# Tuning an antibody Fv against a bacterial thioesterase

The target was a thioesterase from Gammaproteobacteria: MVVHQGVAHPNMCDIMGHMTTRYYVAMFDDASYHFLFKAFGWAGDHAQTEGVGWADVKHVIDYADEVGAGDLLEISAQLEKIGGKSLTVSYSMFNISRNNLAATLQSTSVYFDLTARKAIPITDAMRDQASTYLAPASP

The starting Fv paired these variable domains: VH: EVQLVESGGGLVQPGGSLRLSCSASGFTFSNYAMHWVRQVPGKGLVWISFTQAGGGKKAYADSVRGRFIISRDNAKNTLYLEMNNLRGEDTAVYYCARSGILGFDWGQGTLVTVSS VL: DIQLTQSPDSLAVSLGERATINCKSSQSLHFSHPYLQLLNWYQQRPGQPPRLLIHWAYYRASGVPDRFSGSGFGTDFTLTITSLQAEDVAIYYCQQMKSTEWTFGQGTKLEIK

In silico complex, binder last:
Amino acid sequence: MVVHQGVAHPNMCDIMGHMTTRYYVAMFDDASYHFLFKAFGWAGDHAQTEGVGWADVKHVIDYADEVGAGDLLEISAQLEKIGGKSLTVSYSMFNISRNNLAATLQSTSVYFDLTARKAIPITDAMRDQASTYLAPASP
Amino acid sequence: EVQLVESGGGLVQPGGSLRLSCSASGFTFSNYAMHWVRQVPGKGLVWISFTQAGGGKKAYADSVRGRFIISRDNAKNTLYLEMNNLRGEDTAVYYCARSGILGFDWGQGTLVTVSS
Amino acid sequence: DIQLTQSPDSLAVSLGERATINCKSSQSLHFSHPYLQLLNWYQQRPGQPPRLLIHWAYYRASGVPDRFSGSGFGTDFTLTITSLQAEDVAIYYCQQMKSTEWTFGQGTKLEIK
Repeated sequence: MVVHQGVAHPNMCDIMGHMTTRYYVAMFDDASYHFLFKAFGWAGDHAQTEGVGWADVKHVIDYADEVGAGDLLEISAQLEKIGGKSLTVSYSMFNISRNNLAATLQSTSVYFDLTARKAIPITDAMRDQASTYLAPASP
Repeated sequence: EVQLVESGGGLVQPGGSLRLSCSASGFTFSNYAMHWVRQVPGKGLVWISFTQAGGGKKAYADSVRGRFIISRDNAKNTLYLEMNNLRGEDTAVYYCARSGILGFDWGQGTLVTVSS
Repeated sequence: DIQLTQSPDSLAVSLGERATINCKSSQSLHFSHPYLQLLNWYQQRPGQPPRLLIHWAYYRASGVPDRFSGSGFGTDFTLTITSLQAEDVAIYYCQQMKSTEWTFGQGTKLEIK
């Protein structure tokens, strides 16, 4: 599913006109919030109202190609795995202006109780909500 | 609601020329790379060309390189394929396609017939 | 260029039965992670343009029935149709997105037996 659309503005680019890595990460981070909202109904204010959130444990980013000023980007998300307390999501950044894959992110995060400061189980209701986004059998 | 409408197909003699157009609507055409794909009647799909959003970089399948020219007019939301020195093997339905992370969005196609 | 070879070229299957279509790539379509197999499956019904069925080898496109599924990795991929229905009569194509030249397999014609 598409979870972010971005533009590489000139101020995101170095003197050679290439988007710097911080903006790849920033767009992936934006995409992750849209994914969590679509899959679980979770929004950032839930930390204050519900005392729950998601804590990032691991990010693996692979850069495939440069992004130039003015390029239009799409990010899709694929839910790879729902563990007991953890979530593994793959994000793919595609340069629609150039017709190439720009980068990928594999993200692992945990469901977290902010008061108790510990990882907590993903509920059966949350699993049911996200089931349509889950990959069928393992690759 | 992506819409791509091809036009300009028809009957042409071998060695002749023809120009196809693809009118785009329902999206910001100037932001997307665009493609031509063809299908010989009763046979499979063959990618033939693309152009980047700004029209800078283009690529062609070997079977059409040097004979076909892809171009675009972003002010008119139109993609073009200029086909020169046409051969019988170029007889096909020609599809305009927009690429994105989820693959192609397709037009309905226009038939080109190269025959004496 | 990346070449895709489908098998069989055609098959006939009885209503309600299972159809299996294979696609072999000349190069690995994997990028970074096992879940990133840069292969799509398309359906083309008679007289219609192609439509996306499966994205990234495994993920059904919007509106695609769950009787369609994809599997495989690297160079070998499979489209499976369970409980075949009359509207599934079509030509099926695999397509790679690893290179900028999005080449197709030659197609597999599916018919009712």

Antibody residues are marked HC (heavy chain) or LC (light chain) and numbered sequentially along each chain; unmarked residues belong to the target. Every structure and binding outcome here was computed, not measured.

In the starting model, the HC loops gripped the target loop around Ile96, Ser97 and Arg98 and reached a sheet surface bearing Leu72, Glu74 and Phe94. Both chains met at Asn99. The LC loops continued past Asp62, Thr104 and Gln78 to the tail ending at Pro139. Each mutant was compared with the baseline, the best design up to that point.

## 1. HC p.Asn31Glu, LC p.Leu36Thr and LC p.Leu38Trp

HC Asn31 lay against Leu72 and made a backbone hydrogen bond to Ser97. LC Leu36 touched Thr104, and LC Leu38 grazed Leu101.

Built from the starting design, this mutant was predicted to be the weaker binder and was dropped. HC Glu31 kept the old contacts, LC Thr36 hydrogen-bonded to Gln78, and LC Trp38 met Ser92. However, LC Phe31 left Asp62, Ala64 and Thr104, suggesting a costly shift of its loop.

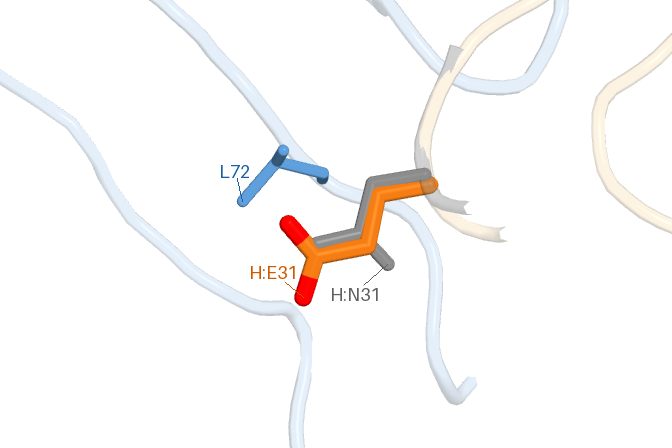
HC p.Asn31Glu beside Leu72, with the old side chain gray, the new one orange and the target blue. Throughout, dashed lines are the polar contacts of just the one model drawn; some don't hold up in repeat predictions, and the text doesn't count them.

## 2. LC p.Tyr35Met and LC p.Tyr59Ser

LC Tyr35 rested on Glu80, Ala135 and Pro139, and LC Tyr59 on Gln78 and Ala135.

The mutant was expected to bind less avidly than the baseline, which stayed. LC Met35 still reached Glu80 and the tail, but LC Ser59 only brushed Gln78, which LC Trp56 also released. Losing broad aromatic surfaces probably loosened this patch.

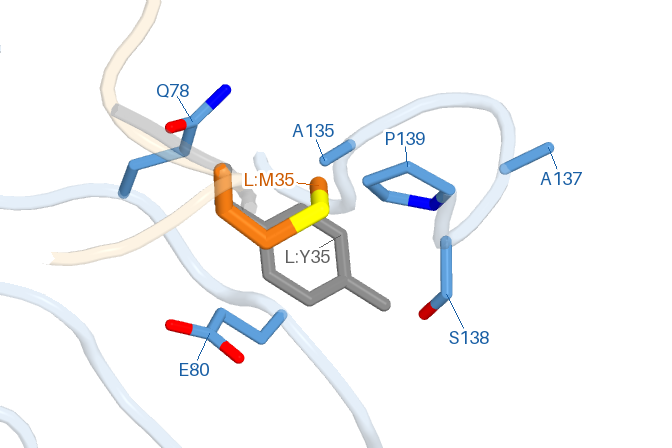
LC p.Tyr35Met near Glu80, Ala135, Ser138 and Pro139.

## 3. HC p.Asn31Ile

This mutation changed only HC Asn31, the partner of Leu72 and Ser97.

With it applied, binding was predicted to weaken, so it was discarded. HC Ile31 kept both contacts, yet HC Ile101 lost its backbone hydrogen bond to Glu74 and HC Leu102 left Val2. The local contacts did not explain these distant losses.

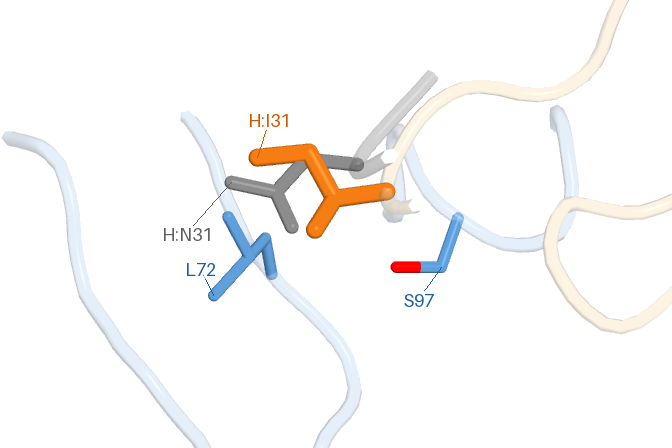
HC p.Asn31Ile beside Leu72 and Ser97.

## 4. LC p.Ser32Asp and LC p.Tyr59Arg

LC Ser32 sat against Asp62 and hydrogen-bonded to Thr104, while LC Tyr59 covered Gln78 and Ala135.

The mutant's modelled binding fell far short of the baseline's, and neither mutation was kept. No reliable binding geometry emerged. A carboxylate beside Asp62 might have been repelled, but the two mutations could not be judged separately.

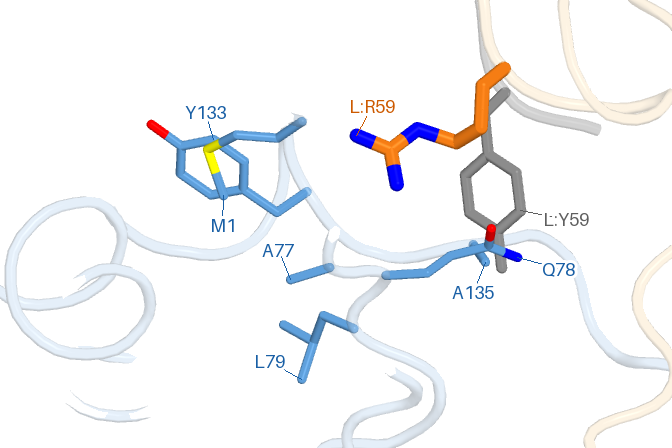
LC p.Tyr59Arg near Gln78, Leu79, Tyr133 and Ala135.

## 5. LC p.Tyr35Asp

The ring of LC Tyr35 spanned Glu80, Ala135 and Pro139.

For predicted binding, the mutation was detrimental, and tyrosine stayed. The complex could not be modelled with confidence. Plausibly, aspartate both removed packing against the tail and brought negative charge close to Glu80.

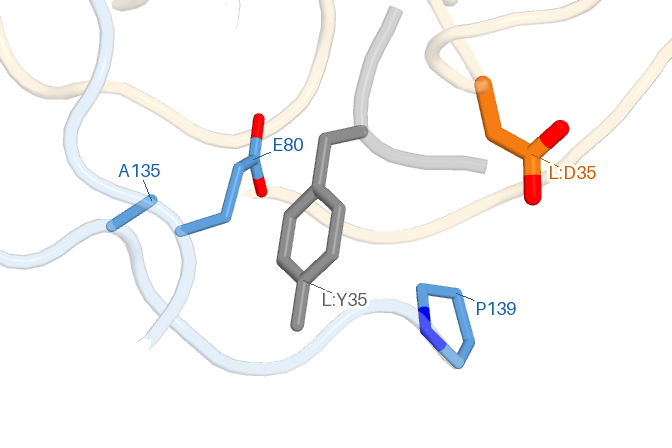
LC p.Tyr35Asp with Glu80, Ala135 and Pro139.

## 6. LC p.Trp102Val

LC Trp102 leaned on Phe94 and Asn99.

Made from the baseline, this mutant was computed to be the weaker binder and was set aside. LC Val102 scarcely reached Asn99, and HC Phe50 lost that residue too. Although LC Met97 picked up Phe94, valine seemed too small to fill the indole's place between the chains.

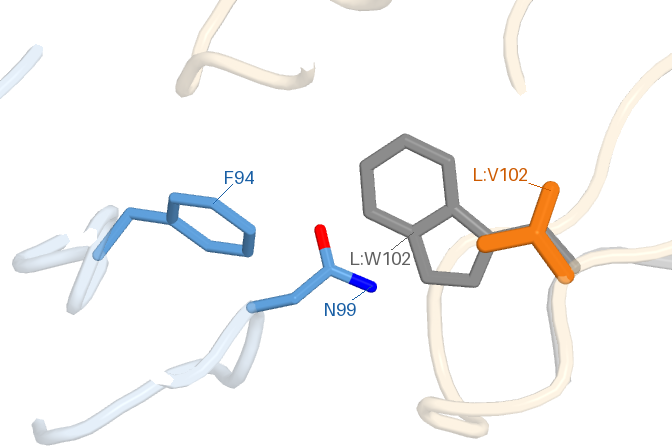
LC p.Trp102Val beside Phe94 and Asn99.

## 7. HC p.Ser99Thr

HC Ser99 formed a hydrogen bond with target Asn99.

The mutant was predicted to bind more avidly and became the baseline. HC Thr99 retained the bond and added packing against Ile96. HC His35 also bonded to Asn99, and LC Met97 reached Phe94. Threonine's extra methyl group probably filled a small hydrophobic gap without sacrificing the hydroxyl.

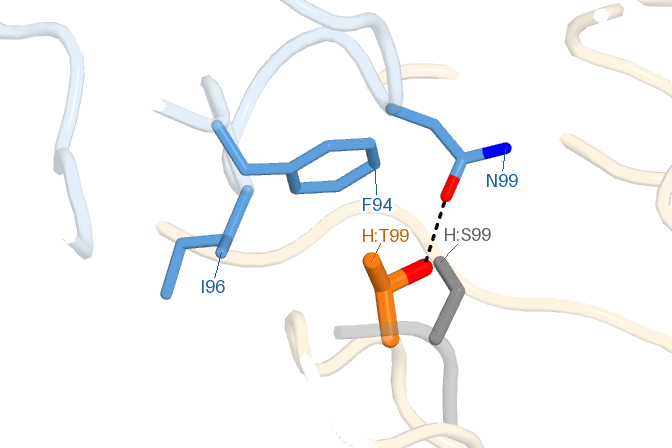
HC p.Ser99Thr among Phe94, Ile96 and Asn99.

## 8. HC p.Tyr32Met and LC p.Ser32His

In the new baseline, HC Tyr32 covered Leu72 and Ile96, and LC Ser32 touched Asp62.

With both mutations applied, binding was expected to weaken greatly, and the pair was rejected. HC Met32 held only Ile96. LC His32 kept Asp62 and bonded to Thr104, but LC Phe31 left Asp62 and LC Trp56 lost a hydrogen bond to Ser92. The missing ring, crowding by histidine, or both may have been responsible.

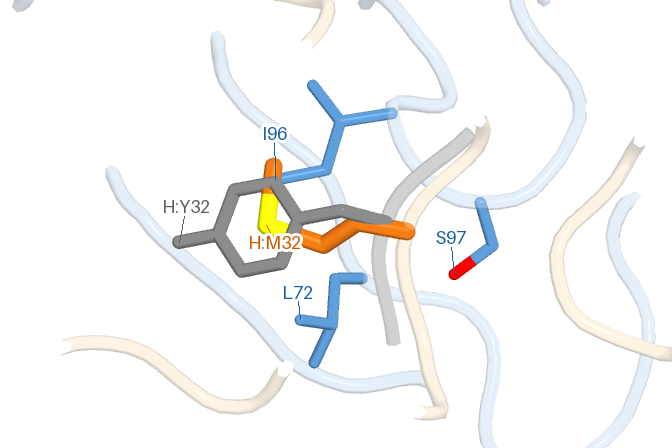
HC p.Tyr32Met near Leu72, Ile96 and Ser97.

## 9. HC p.Ile101Met and LC p.Leu38Val

HC Ile101 nestled among Glu74, Ser76, Ser92 and Phe94, with its backbone bonded to Glu74. LC Leu38 just reached Leu101.

In predicted binding, the mutant badly underperformed the baseline and was dropped. Its placement was too uncertain to assign contacts. Long, flexible methionine may have fitted the sheet less well than a compact branched residue, though the LC mutation could also have mattered.

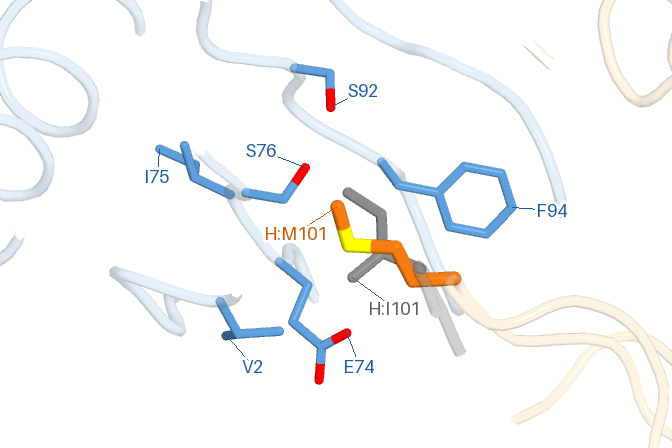
HC p.Ile101Met with Glu74, Ser76, Ser92 and Phe94.

## 10. HC p.Asn31Leu and LC p.Tyr59Trp

HC Asn31 still contacted Leu72 and Ser97, and LC Tyr59 contacted Gln78 and Ala135.

For modelled binding, the pair was beneficial and joined the baseline. HC Leu31 kept the same partners, whereas LC Trp59 added Leu79 and Glu80, and LC His55 bonded to Ser76. The larger ring offered a plausible explanation, although leucine may also have suited nonpolar Leu72.

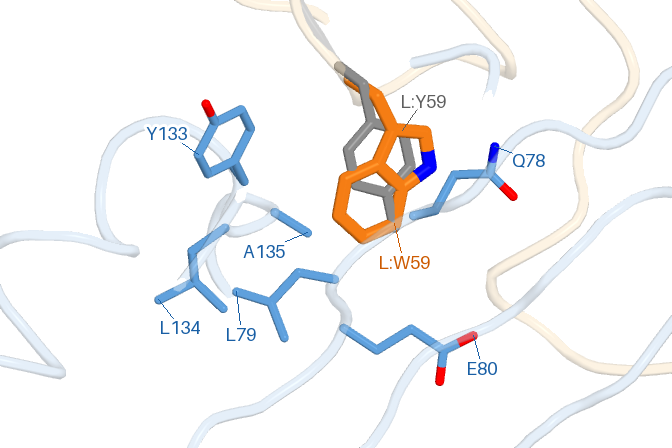
LC p.Tyr59Trp beside Gln78, Leu79, Glu80 and Ala135.

## 11. HC p.Leu31Trp and LC p.Trp56Gly

HC Leu31 engaged Leu72 and Ser97. LC Trp56 lay across Gln78 and Ser92, hydrogen-bonding to the latter.

Derived from the baseline, this mutant was predicted to be a much weaker binder and went no further. HC Trp31 preserved its contacts, but LC Gly56 had no lasting ones, and LC His55 and LC Tyr58 lost contacts nearby. Removing the LC indole was the likelier cause, though it was not tested alone.

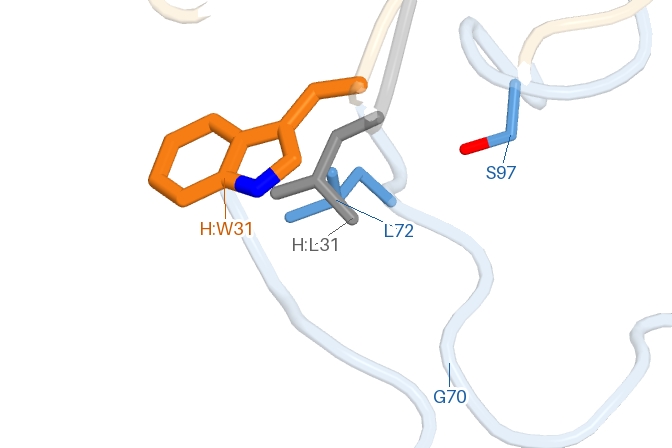
HC p.Leu31Trp near Gly70, Leu72 and Ser97.

## 12. HC p.Gly54Asp and LC p.Thr100Gln

HC Gly54 had no stable target partner, and LC Thr100 bonded to Asn99 through its backbone.

The mutant was expected to bind more avidly than the baseline and replaced it. LC Gln100 kept that bond, added another to the Arg98 backbone and touched Asn100. HC Asp54 made no persistent contact, so glutamine's longer polar reach was the more apparent, but unproven, explanation.

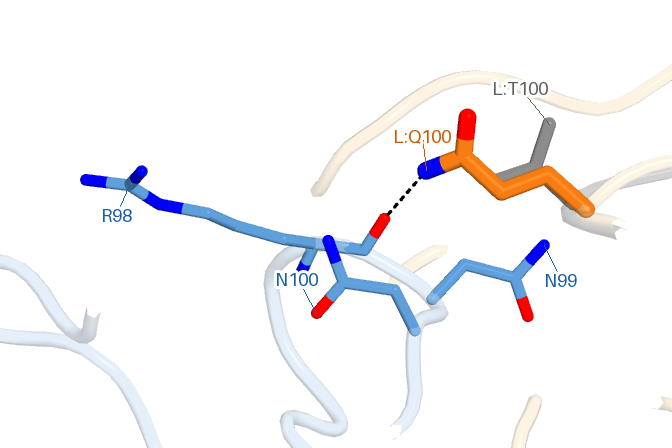
LC p.Thr100Gln beside Arg98, Asn99 and Asn100.

## 13. HC p.Gln52Glu, HC p.Ile101Val and LC p.Leu36Asn

HC Gln52 lay along Arg98 and bonded to its backbone. HC Ile101 contacted Glu74, Ile75, Ser76, Ser92 and Phe94, while LC Leu36 touched Thr104.

With these mutations applied, binding was predicted to strengthen, and all were carried forward. HC Glu52 and the earlier HC Asp54 both formed salt bridges with Arg98. HC Val101 retained Glu74, Ser76 and Phe94, and LC Asn36 added a hydrogen bond to Thr104. Better charge and polar pairing probably outweighed the packing given up.

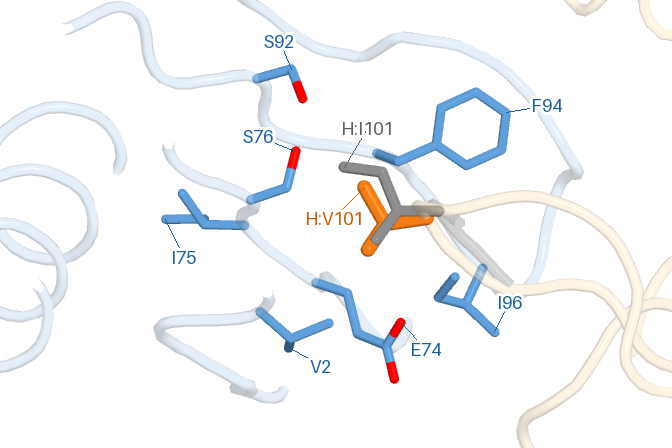
HC p.Ile101Val among Glu74, Ile75, Ser76, Ser92 and Phe94.

## 14. HC p.Phe50Leu

HC Phe50 pressed against Asn99.

The mutant's computed binding roughly paralleled the baseline's, so phenylalanine remained. HC Leu50 only skimmed Asn99, but LC Gln100 gained packing there, perhaps making up the difference.

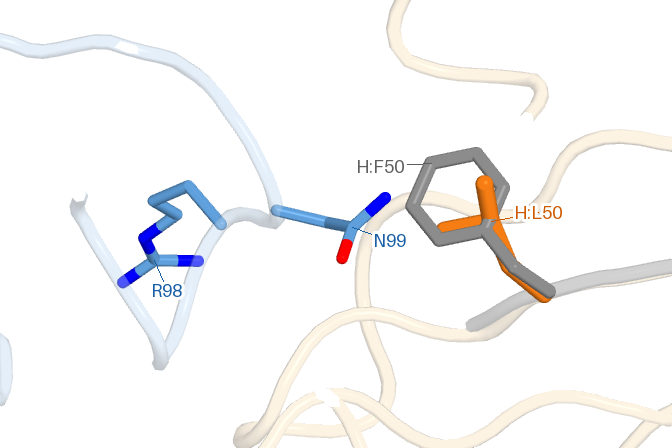
HC p.Phe50Leu near Arg98 and Asn99.

## 15. HC p.Tyr32Met, HC p.Asp54Trp and HC p.Leu102Phe

HC Tyr32 hydrogen-bonded to Gln5 and covered Leu72 and Ile96. HC Asp54 paired with Arg98, and HC Leu102 touched Val2.

For predicted binding, the combination was detrimental and was not adopted. HC Met32 kept only Ile96, HC Trp54 met Gly70, and HC Phe102 spread over Met1, Val2 and Ser76. The added bulk apparently could not repay the lost salt bridge and tyrosine contacts.

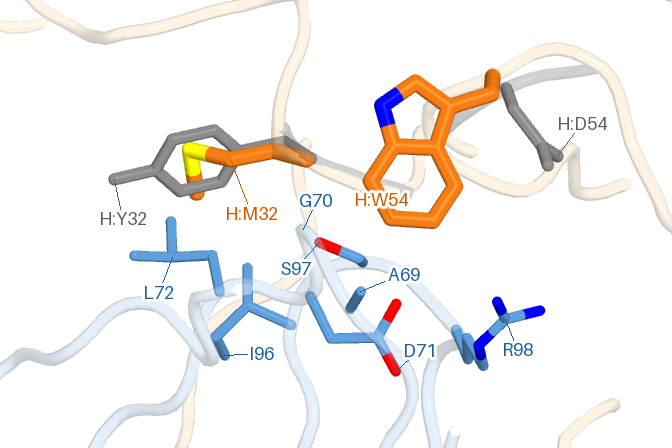
HC p.Tyr32Met and HC p.Asp54Trp with Gly70, Leu72, Ile96 and Arg98.

## 16. HC p.Leu31Met

HC Leu31 rested on Leu72, with its backbone bonded to Ser97.

Built from the baseline, this mutant was predicted to be neither clearly stronger nor weaker, and leucine stayed. HC Met31 kept both contacts and also reached Val7. That extra touch may have been too peripheral to matter.

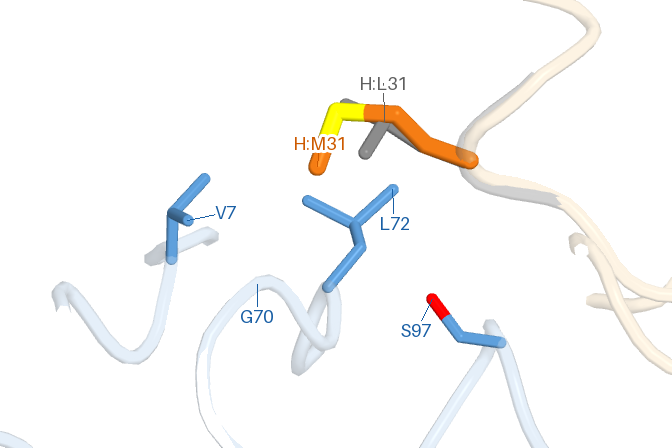
HC p.Leu31Met near Val7, Leu72 and Ser97.

## The final design and what the target wanted

Mutant 13 was the best design overall: VH: EVQLVESGGGLVQPGGSLRLSCSASGFTFSLYAMHWVRQVPGKGLVWISFTEADGGKKAYADSVRGRFIISRDNAKNTLYLEMNNLRGEDTAVYYCARTGVLGFDWGQGTLVTVSS VL: DIQLTQSPDSLAVSLGERATINCKSSQSLHFSHPYNQLLNWYQQRPGQPPRLLIHWAYWRASGVPDRFSGSGFGTDFTLTITSLQAEDVAIYYCQQMKSQEWTFGQGTKLEIK

It carried HC p.Asn31Leu, HC p.Gln52Glu, HC p.Gly54Asp, HC p.Ser99Thr and HC p.Ile101Val, together with LC p.Leu36Asn, LC p.Tyr59Trp and LC p.Thr100Gln. Its interface was modelled confidently, and its predicted binding far surpassed that of the starting Fv.

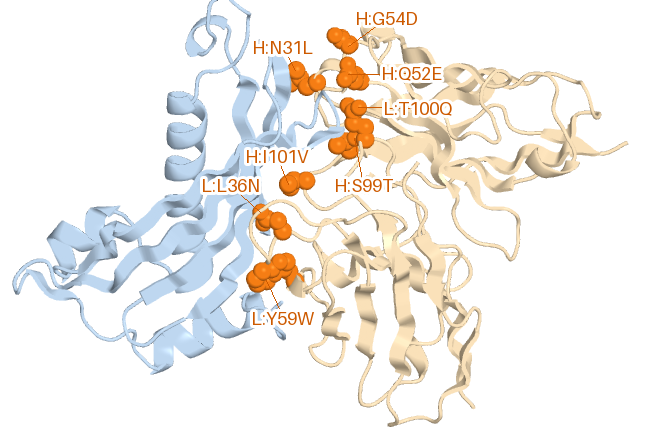
The final complex, with the target pale blue, the binder pale orange and side chains differing from the start as orange spheres.

The predictions favored a close grip on the stretch from Phe94 to Asn99. This meant threonine at HC 99 for combined packing and hydrogen bonding, tryptophan at LC 102, acidic residues at HC 52 and HC 54 facing Arg98, and glutamine at LC 100. Across the sheet and tail, they favored a branched hydrophobic residue at HC 101, asparagine at LC 36 beside Thr104, and aromatics at HC 32, LC 35, LC 56 and LC 59. Among the gains, only HC p.Ser99Thr was tested alone, so the others were supported as combinations.

The models tolerated leucine at HC 50 and either leucine or methionine at HC 31. They disfavored isoleucine at HC 31, small replacements for the LC aromatics and, more tentatively, acidic side chains facing Asp62 or Glu80.